The target is the plasmid stabilization system protein from Hyphomicrobiales.

Target sequence: MPYRVLFAEDAERDIEDLYRFIAGRDGTETAERILKEIETACADLEEFPARGNIPKELESIGLAEYRELHHKPWRMIYRIMGTDVVVYCVVDGRRDMQTFLERRLIR

Starting nanobody, numbered sequentially along the chain: QLQLVESGGGLVQAGGSMRLSCAASGFTFNLEMGWHRQAPGKQRELVAKIYNGRTYYDDSVKGRFTISRDNTKNTVYLQMNSLKVEDTAVYYCAAIRYRPGSESEYWGQGTQVTVSS

Predicted structure:
């Protein structure tokens, strides 16, 4: 039985923000293409949910339940929850990831 | 805020072909899209759906109908071949967005398909 890939509300906002940023810079057609690439990368988790590595920023503080995929320069942070794969973040990996992930995922 | 608009319906002879289009306006990321139909006096039924390139068809339309999606135009198509009188219905474009613990459904206004013998 394949996994179901879901996007948490914050991840949806990340994607919407990314769309608006790219569309404003490079046009809507480019933004649609890039979002489809990210969507496709995440869709592979339906069959291979454990393919992503544990983010070093989270592993260093003992949070080994999160995994990530890369679609340069973006990182997609997710967790396997039963038969669901929930994506919590889609972010530019060149930012201060330690602070960002602690703020987003630890509460 | 996601809106769906169908087009392409009309009158066609049995054995003929017709292509329906559904243009989506708004945010379409990670969206399951598809077509339902409702014949007079019957309940609405799923015809076909597509999500990340994977498709599903009702048994009554397999081999005759093809669903596809053009992400550059945010448009989903239903190619209907070898049409039969029993395919006569209002066809609705539909979309579902799944979230942890919830889902949102979006529906178009529908387009009439009439197949004459």
């Amino acid at each position: 039985m394949p996994y179901r890939v879901l996007f948490a509300e914050d991840a949806e906002r990340d994607i919407e923000d990314l769309y608006r940023f790219i569309a404003g810079r490079d046009g809507t057609e480019t933004a649609e293409r890039i979002l489809k690439e990210i969507e496709t990368a995440c869709a592979d988790l339906e069959e291979f949910p454990a393919r992503g590595n544990i983010p070093k920023e989270l592993e260093s503080i003992g949070l080994a339940e999160y995994r990530e995929l890369h679609h340069k320069p973006w990182r997609m942070i997710y967790r396997i929850m039963g038969t669901d794969v929930v994506v919590y973040c889609v972010v530019d990996g060149r930012r201060d990831m330690q602070t960002f992930l602690e703020r987003r995922l630890i509460r | 805020q996601l809106q769906l608009v169908e087009s392409g319906g009309g009158l066609v002879q049995a054995g003929g072909s017709m292509r329906l289009s559904c243009a989506a306006s708004g945010f379409t990321f990670n969206l399951e899209m598809g077509w339902h139909r409702q014949a007079p006096g019957k309940q609405r039924e799923l015809v076909a759906k597509i999500y990340n390139g994977r498709t599903y068809y009702d048994d009554s339309v397999k081999g005759r109908f093809t669903i596809s999606r053009d992400n550059t135009k945010n448009t989903v198509y239903l190619q209907m071949n070898s049409l039969k009188v029993e395919d006569t219905a209002v066809y609705y474009c539909a979309a579902i967005r799944y979230r942890p613990g919830s889902e949102s459904e979006y529906w178009g206004q529908g387009t009439q398909v009439t197949v004459s013998s």

Every structure and outcome here is a computational prediction, and none comes from an assay.

## Round 1: F29Y

In the binder's CDR1, F29 lies against target F7, I15, L35 and E39, and F29Y adds a hydroxyl to its ring. The variant ranks about the same, so F29 stays. The tyrosine keeps the helix contacts but leaves target F7, and the pose shifts, trading some contacts elsewhere for others. The hydroxyl seems tolerated, with no net benefit.

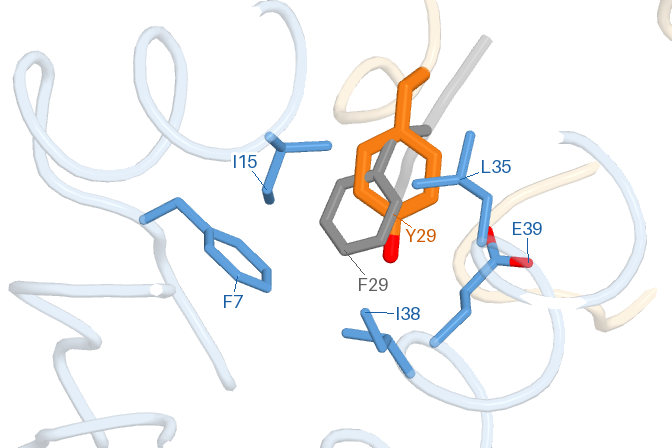
F29Y, with the old side chain in gray, the new one in orange, and target F7, I15, L35, I38 and E39 in blue. Each close-up shows one of several predicted models, with close polar atoms joined by dashes; the discussion ignores those that don't recur across predictions.

## Round 2: P100Y

P100Y replaces a CDR3 proline that touches target L6, A8 and V86. It ranks better and becomes the working design. Y100 keeps L6 and V86 and reaches target M81. Binder Y98 and Y100 both form main-chain hydrogen bonds with target F7, and binder E103 gains a salt bridge to target R4. Wider hydrophobic coverage and backbone pairing along the strand probably both help.

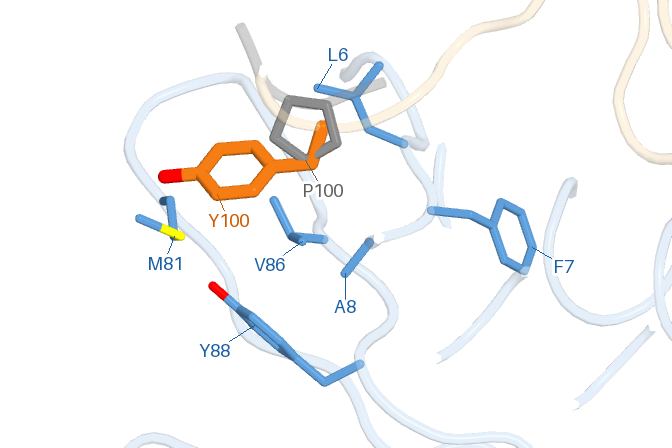
P100Y beside target L6, F7, A8, M81 and V86.

## Round 3: Y100L

Y100L puts an aliphatic side chain where the ring covers target L6, M81 and V86. The swap is computed to be unfavorable, and Y100 stays. Leucine keeps the backbone bond to target F7 and touches A8 and V86, but loses L6 and M81. That suggests the tyrosine's reach matters beyond the backbone pairing.

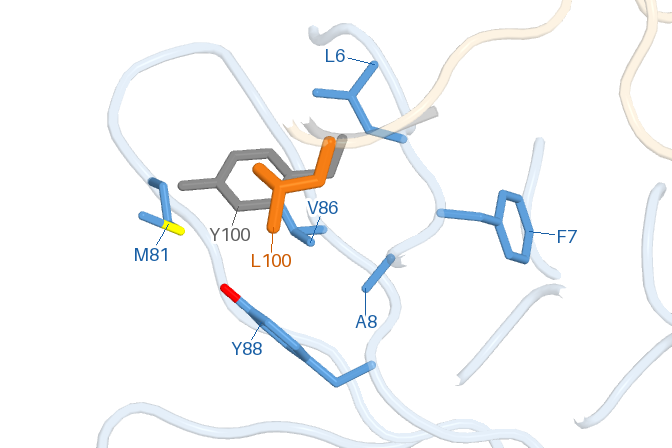
Y100L with target L6, F7, A8, M81 and V86.

## Round 4: F29L

F29L removes the ring nestled among target F7, I15, L35, I38 and E39. This ranks far worse and is dropped. In a shifted pose, leucine meets target F7, E39 and A43, binder F27 moves toward the vacated site, and binder N30 loses its contacts. Since tyrosine is tolerated here, a large aromatic side chain is probably what seats CDR1.

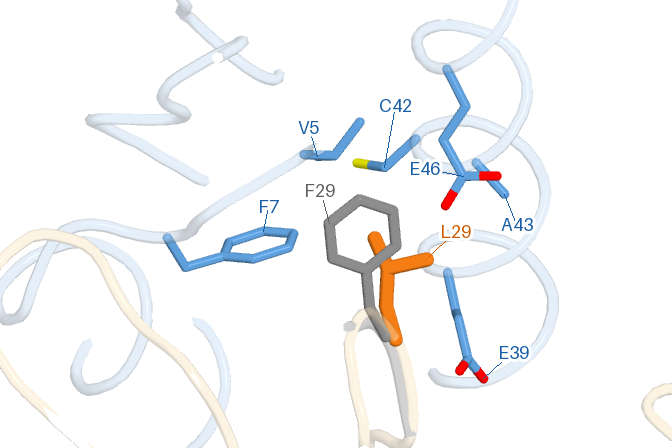
F29L, with the old binder laid onto the new pose, near target F7, E39, C42 and A43.

## Round 5: N30S, N52L, G101Y

Binder N30 touches target F7 and makes a backbone hydrogen bond with E39. N52, in CDR2, meets target A43 and hydrogen-bonds to E46, while G101 has no lasting contact. Together, N30S, N52L and G101Y rank better, and all are carried forward.

S30 stays against target F7 and hydrogen-bonds to E12. L52 spreads across target V5, F7, E39, C42 and A43, and neighboring binder Y51 bonds to the backbone of V5. Y101 finds no regular partner. Leucine plausibly suits this largely nonpolar patch between strand and helix, though this round cannot divide the credit.

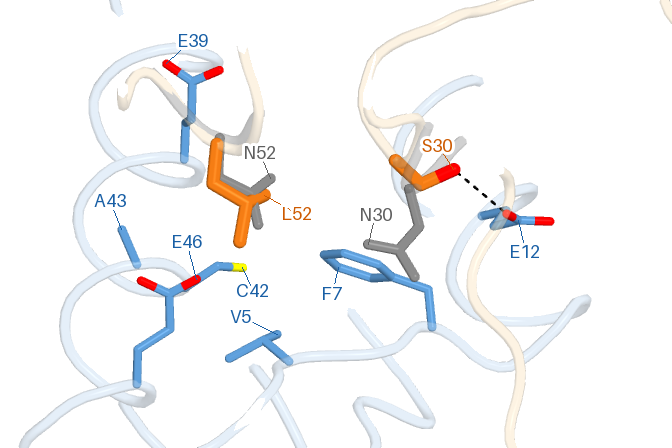
N52L and N30S, with the old binder laid onto the new pose, near target V5, F7, E12, E39 and C42.

## Round 6: S102D

S102D adds a negative charge at a CDR3 position with no persistent target contact. The ranking is essentially unchanged, and serine stays. The aspartate also finds no partner, which probably explains the indifference, although binder F27 loses touch with target L35.

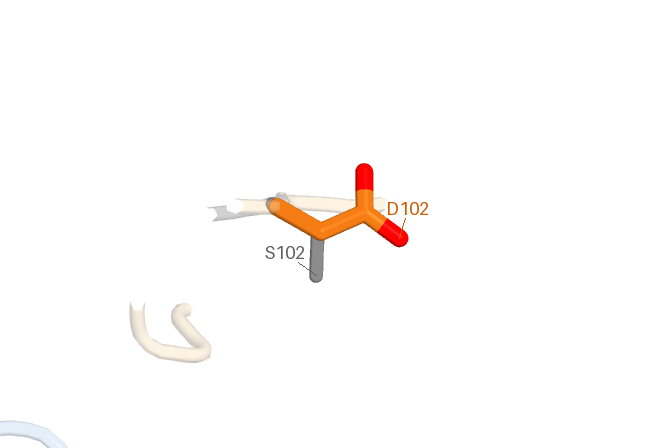
S102D, with no target residue near enough to draw.

## Round 7: Y51E, L52N, E103Y

Y51E, L52N and E103Y alter the residues that bond to the backbone of target V5, cover the patch around F7 and C42, and pair with R4, respectively. The combination is computed to be strongly unfavorable and is discarded. The binder can no longer be placed reliably. Losing nonpolar contact or the salt bridge could each contribute.

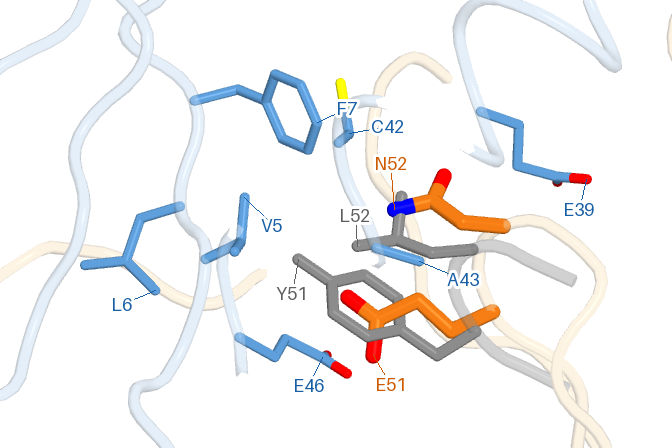
L52N and Y51E, laid onto the earlier pose, near target V5, F7, E39 and C42.

## Round 8: S30R, Y51A, G53L

Binder S30 hydrogen-bonds to target E12, Y51 to the V5 main chain, and G53, through its backbone, to E39. With S30R, Y51A and G53L, the design ranks far worse, and none is kept. No dependable pose emerges. Crowding at the two small residues and loss of the tyrosine are both possible causes.

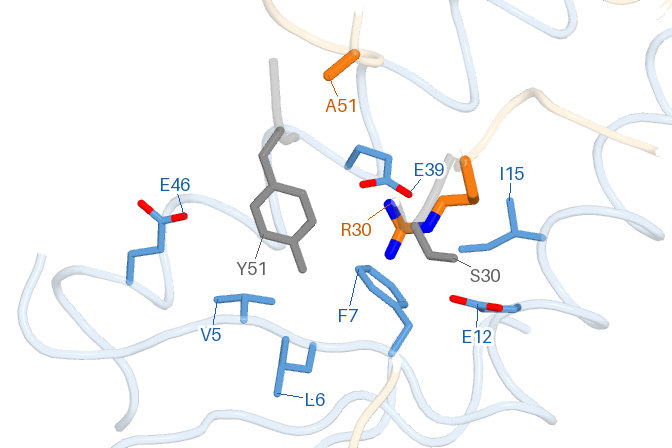
S30R and Y51A with target V5, F7, E12 and E39.

## Round 9: L52N

L52N alone restores the original asparagine where leucine contacts target V5, F7, E39, C42 and A43. It ranks far worse, so L52 stays. The variant has no well-defined pose, presumably because a polar amide serves this patch poorly. This swap could by itself account for round 7. Earlier designs do dock with N52, so the dependence on leucine seems to arise alongside S30 and Y101.

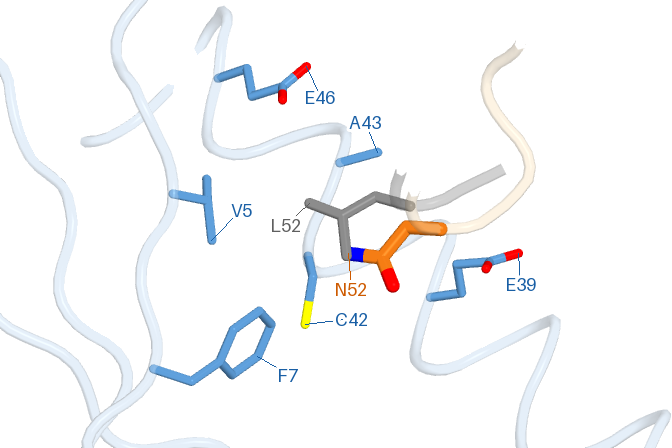
L52N, laid onto the earlier pose, among target V5, F7, E39, C42 and A43.

## Round 10: S30G, L52G, Y100I

S30G and L52G strip away side chains that share target F7 and reach E12 and C42, respectively, while Y100I replaces the ring over target L6, M81 and V86. The set is computed to be highly unfavorable and is dropped. Its placement is too uncertain to read contacts. The result fits the earlier single swaps at 52 and 100, without isolating either.

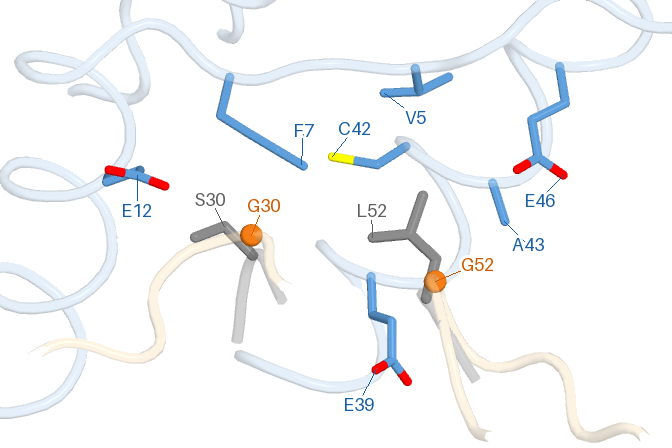
L52G and S30G, laid onto the earlier pose, near target V5, F7, E12 and C42.

## Round 11: F27I, S30Y, G53R

Binder F27 lies along target I15, E16, Y19 and L35, S30 meets F7 and E12, and G53 bonds to E39. Combining F27I, S30Y and G53R leaves the ranking about level, so the working design stands.

I27 retains only target E16 and Y19. Y30 touches target F7 and E12 and hydrogen-bonds to E16, while R53 runs past target T40 and A43 to a salt bridge with D44. These gains may offset the smaller footprint at 27.

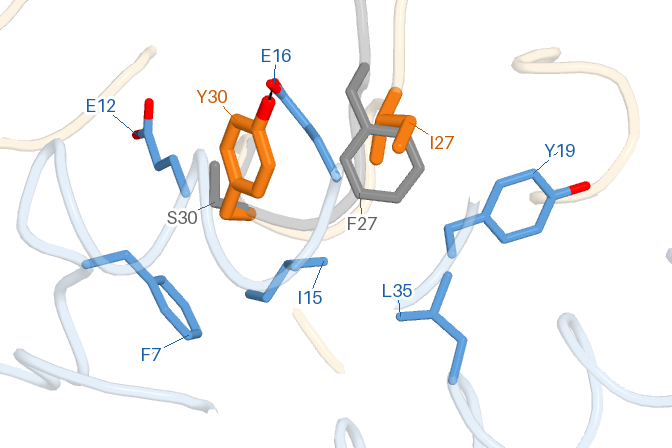
S30Y and F27I with target F7, E12, I15, E16, Y19 and L35.

## Round 12: R99G

R99G removes a CDR3 side chain that rests against target E9 and forms a salt bridge with E12. The variant ranks worse, and arginine is retained. Glycine only grazes target L6. The likely cost is lost charge pairing with this acidic helix, perhaps compounded by a floppier loop.

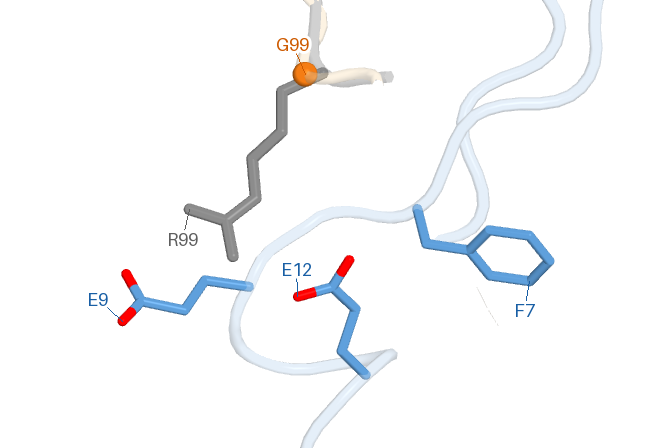
R99G beside target F7, E9 and E12.

## Round 13: G26E

G26E puts glutamate at a CDR1 position that makes no sustained contact with the target. The swap is computed to be favorable and joins the working design. E26 has no regular partner either. Elsewhere, binder T72 gains a hydrogen bond to target Y19 and binder R99 one to the target F7 backbone, while some contacts with target L35 and A43 lapse. The effect may be indirect, and the contacts do not clearly explain it.

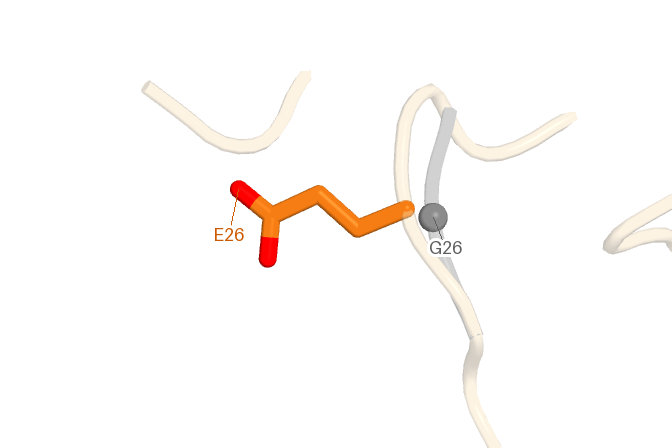
G26E, with no target residue within drawing range.

## Round 14: F29Y, Y51P, G53K

Binder F29 now sits among target I15, L35, I38 and E39, with Y51 and G53 still bonded to target V5 and E39. Together, F29Y, Y51P and G53K rank far worse and are rejected. No trustworthy pose results. F29Y is neutral in round 1, so suspicion falls on CDR2, where proline could distort the backbone, but no swap is isolated.

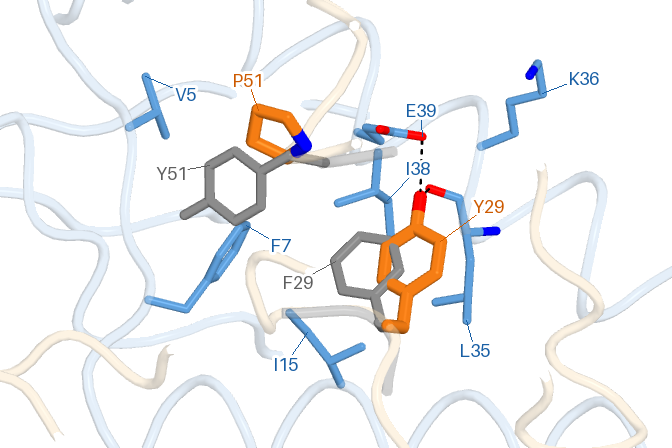
F29Y and Y51P with target V5, F7, I15, L35, I38 and E39.

## Round 15: G53N

G53N gives a side chain to the glycine whose backbone bonds to target E39. It is computed to be roughly neutral, and glycine stays. Asparagine leans against E39 in place of that hydrogen bond, apparently an even trade, so glycine is not strictly required here.

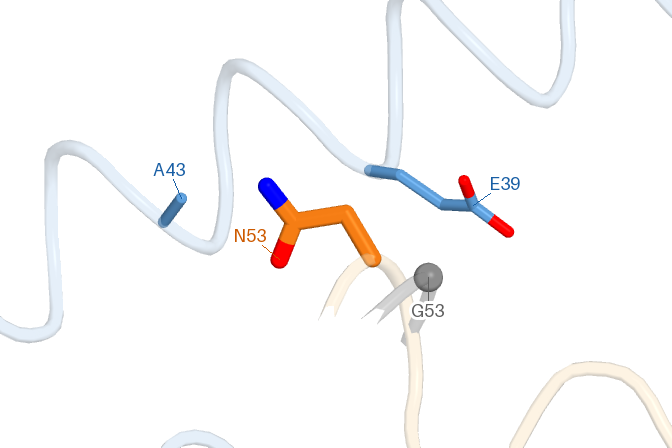
G53N next to target E39 and A43.

## Round 16: G53R, R97Y, Y98F

G53R changes the same glycine beside target E39, R97Y replaces an arginine paired with target E12, and Y98F takes the hydroxyl off a ring touching target R4 and L6. The variant ranks far worse and is set aside.

R53 forms a salt bridge with target E39, but Y97 only brushes E12 and F98 keeps only L6. Binder framework residue N71 also loses target Y19, E32 and L35. Since G53R appears in the neutral round 11, the CDR3 swaps are the likelier cause, though neither is tested alone.

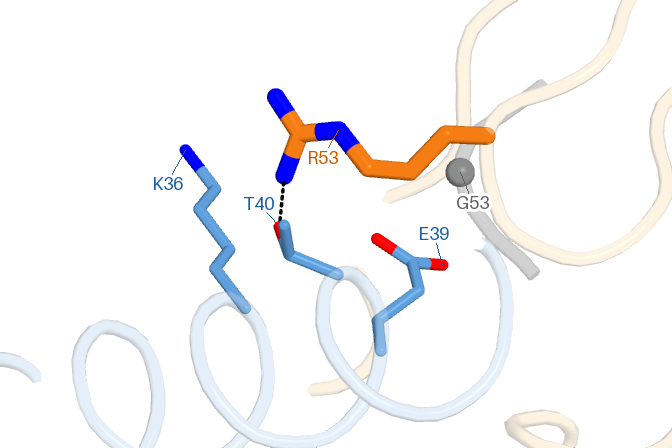
G53R beside target K36, E39 and T40.

## The resulting design

The best design comes from round 13. It carries G26E, N30S, N52L, P100Y and G101Y, ranks far better than the start, and has a confidently predicted interface.

Final sequence: QLQLVESGGGLVQAGGSMRLSCAASEFTFSLEMGWHRQAPGKQRELVAKIYLGRTYYDDSVKGRFTISRDNTKNTVYLQMNSLKVEDTAVYYCAAIRYRYYSESEYWGQGTQVTVSS

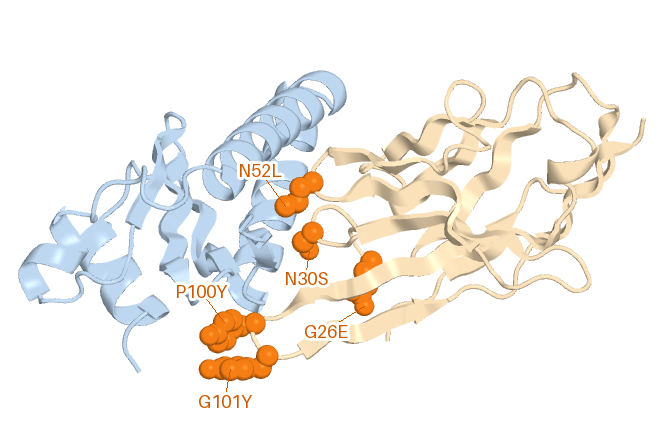
The final complex, with the target in pale blue, the binder in pale orange, and side chains that differ from the start as orange spheres.

## What this target wants

The predictions favor three hydrophobic anchors on the binder: an aromatic ring at 29 against target I15, L35 and I38, leucine at 52 against target V5, F7 and C42, and tyrosine at 100 reaching target M81 and V86. Binder F27 and Y98 extend that surface toward target Y19 and L6, respectively.

Around these, the favored design matches charges. Binder R97 and R99 pair with target E12, binder R54 with target E46, and binder E103 with target R4, though only R99 is tested alone. Binder S30, Y51 and G53 add hydrogen bonds, as do framework N71 and T72. Glutamate is favored over glycine at 26 for reasons that remain unclear.

The predictions argue against leucine at 29 or 100, a return to asparagine at 52, and removing the arginine at 99. Every combination that changes Y51 also ranks far worse, which calls for caution there. Asparagine at 53 and aspartate at 102 are tolerated, but bring no predicted gain.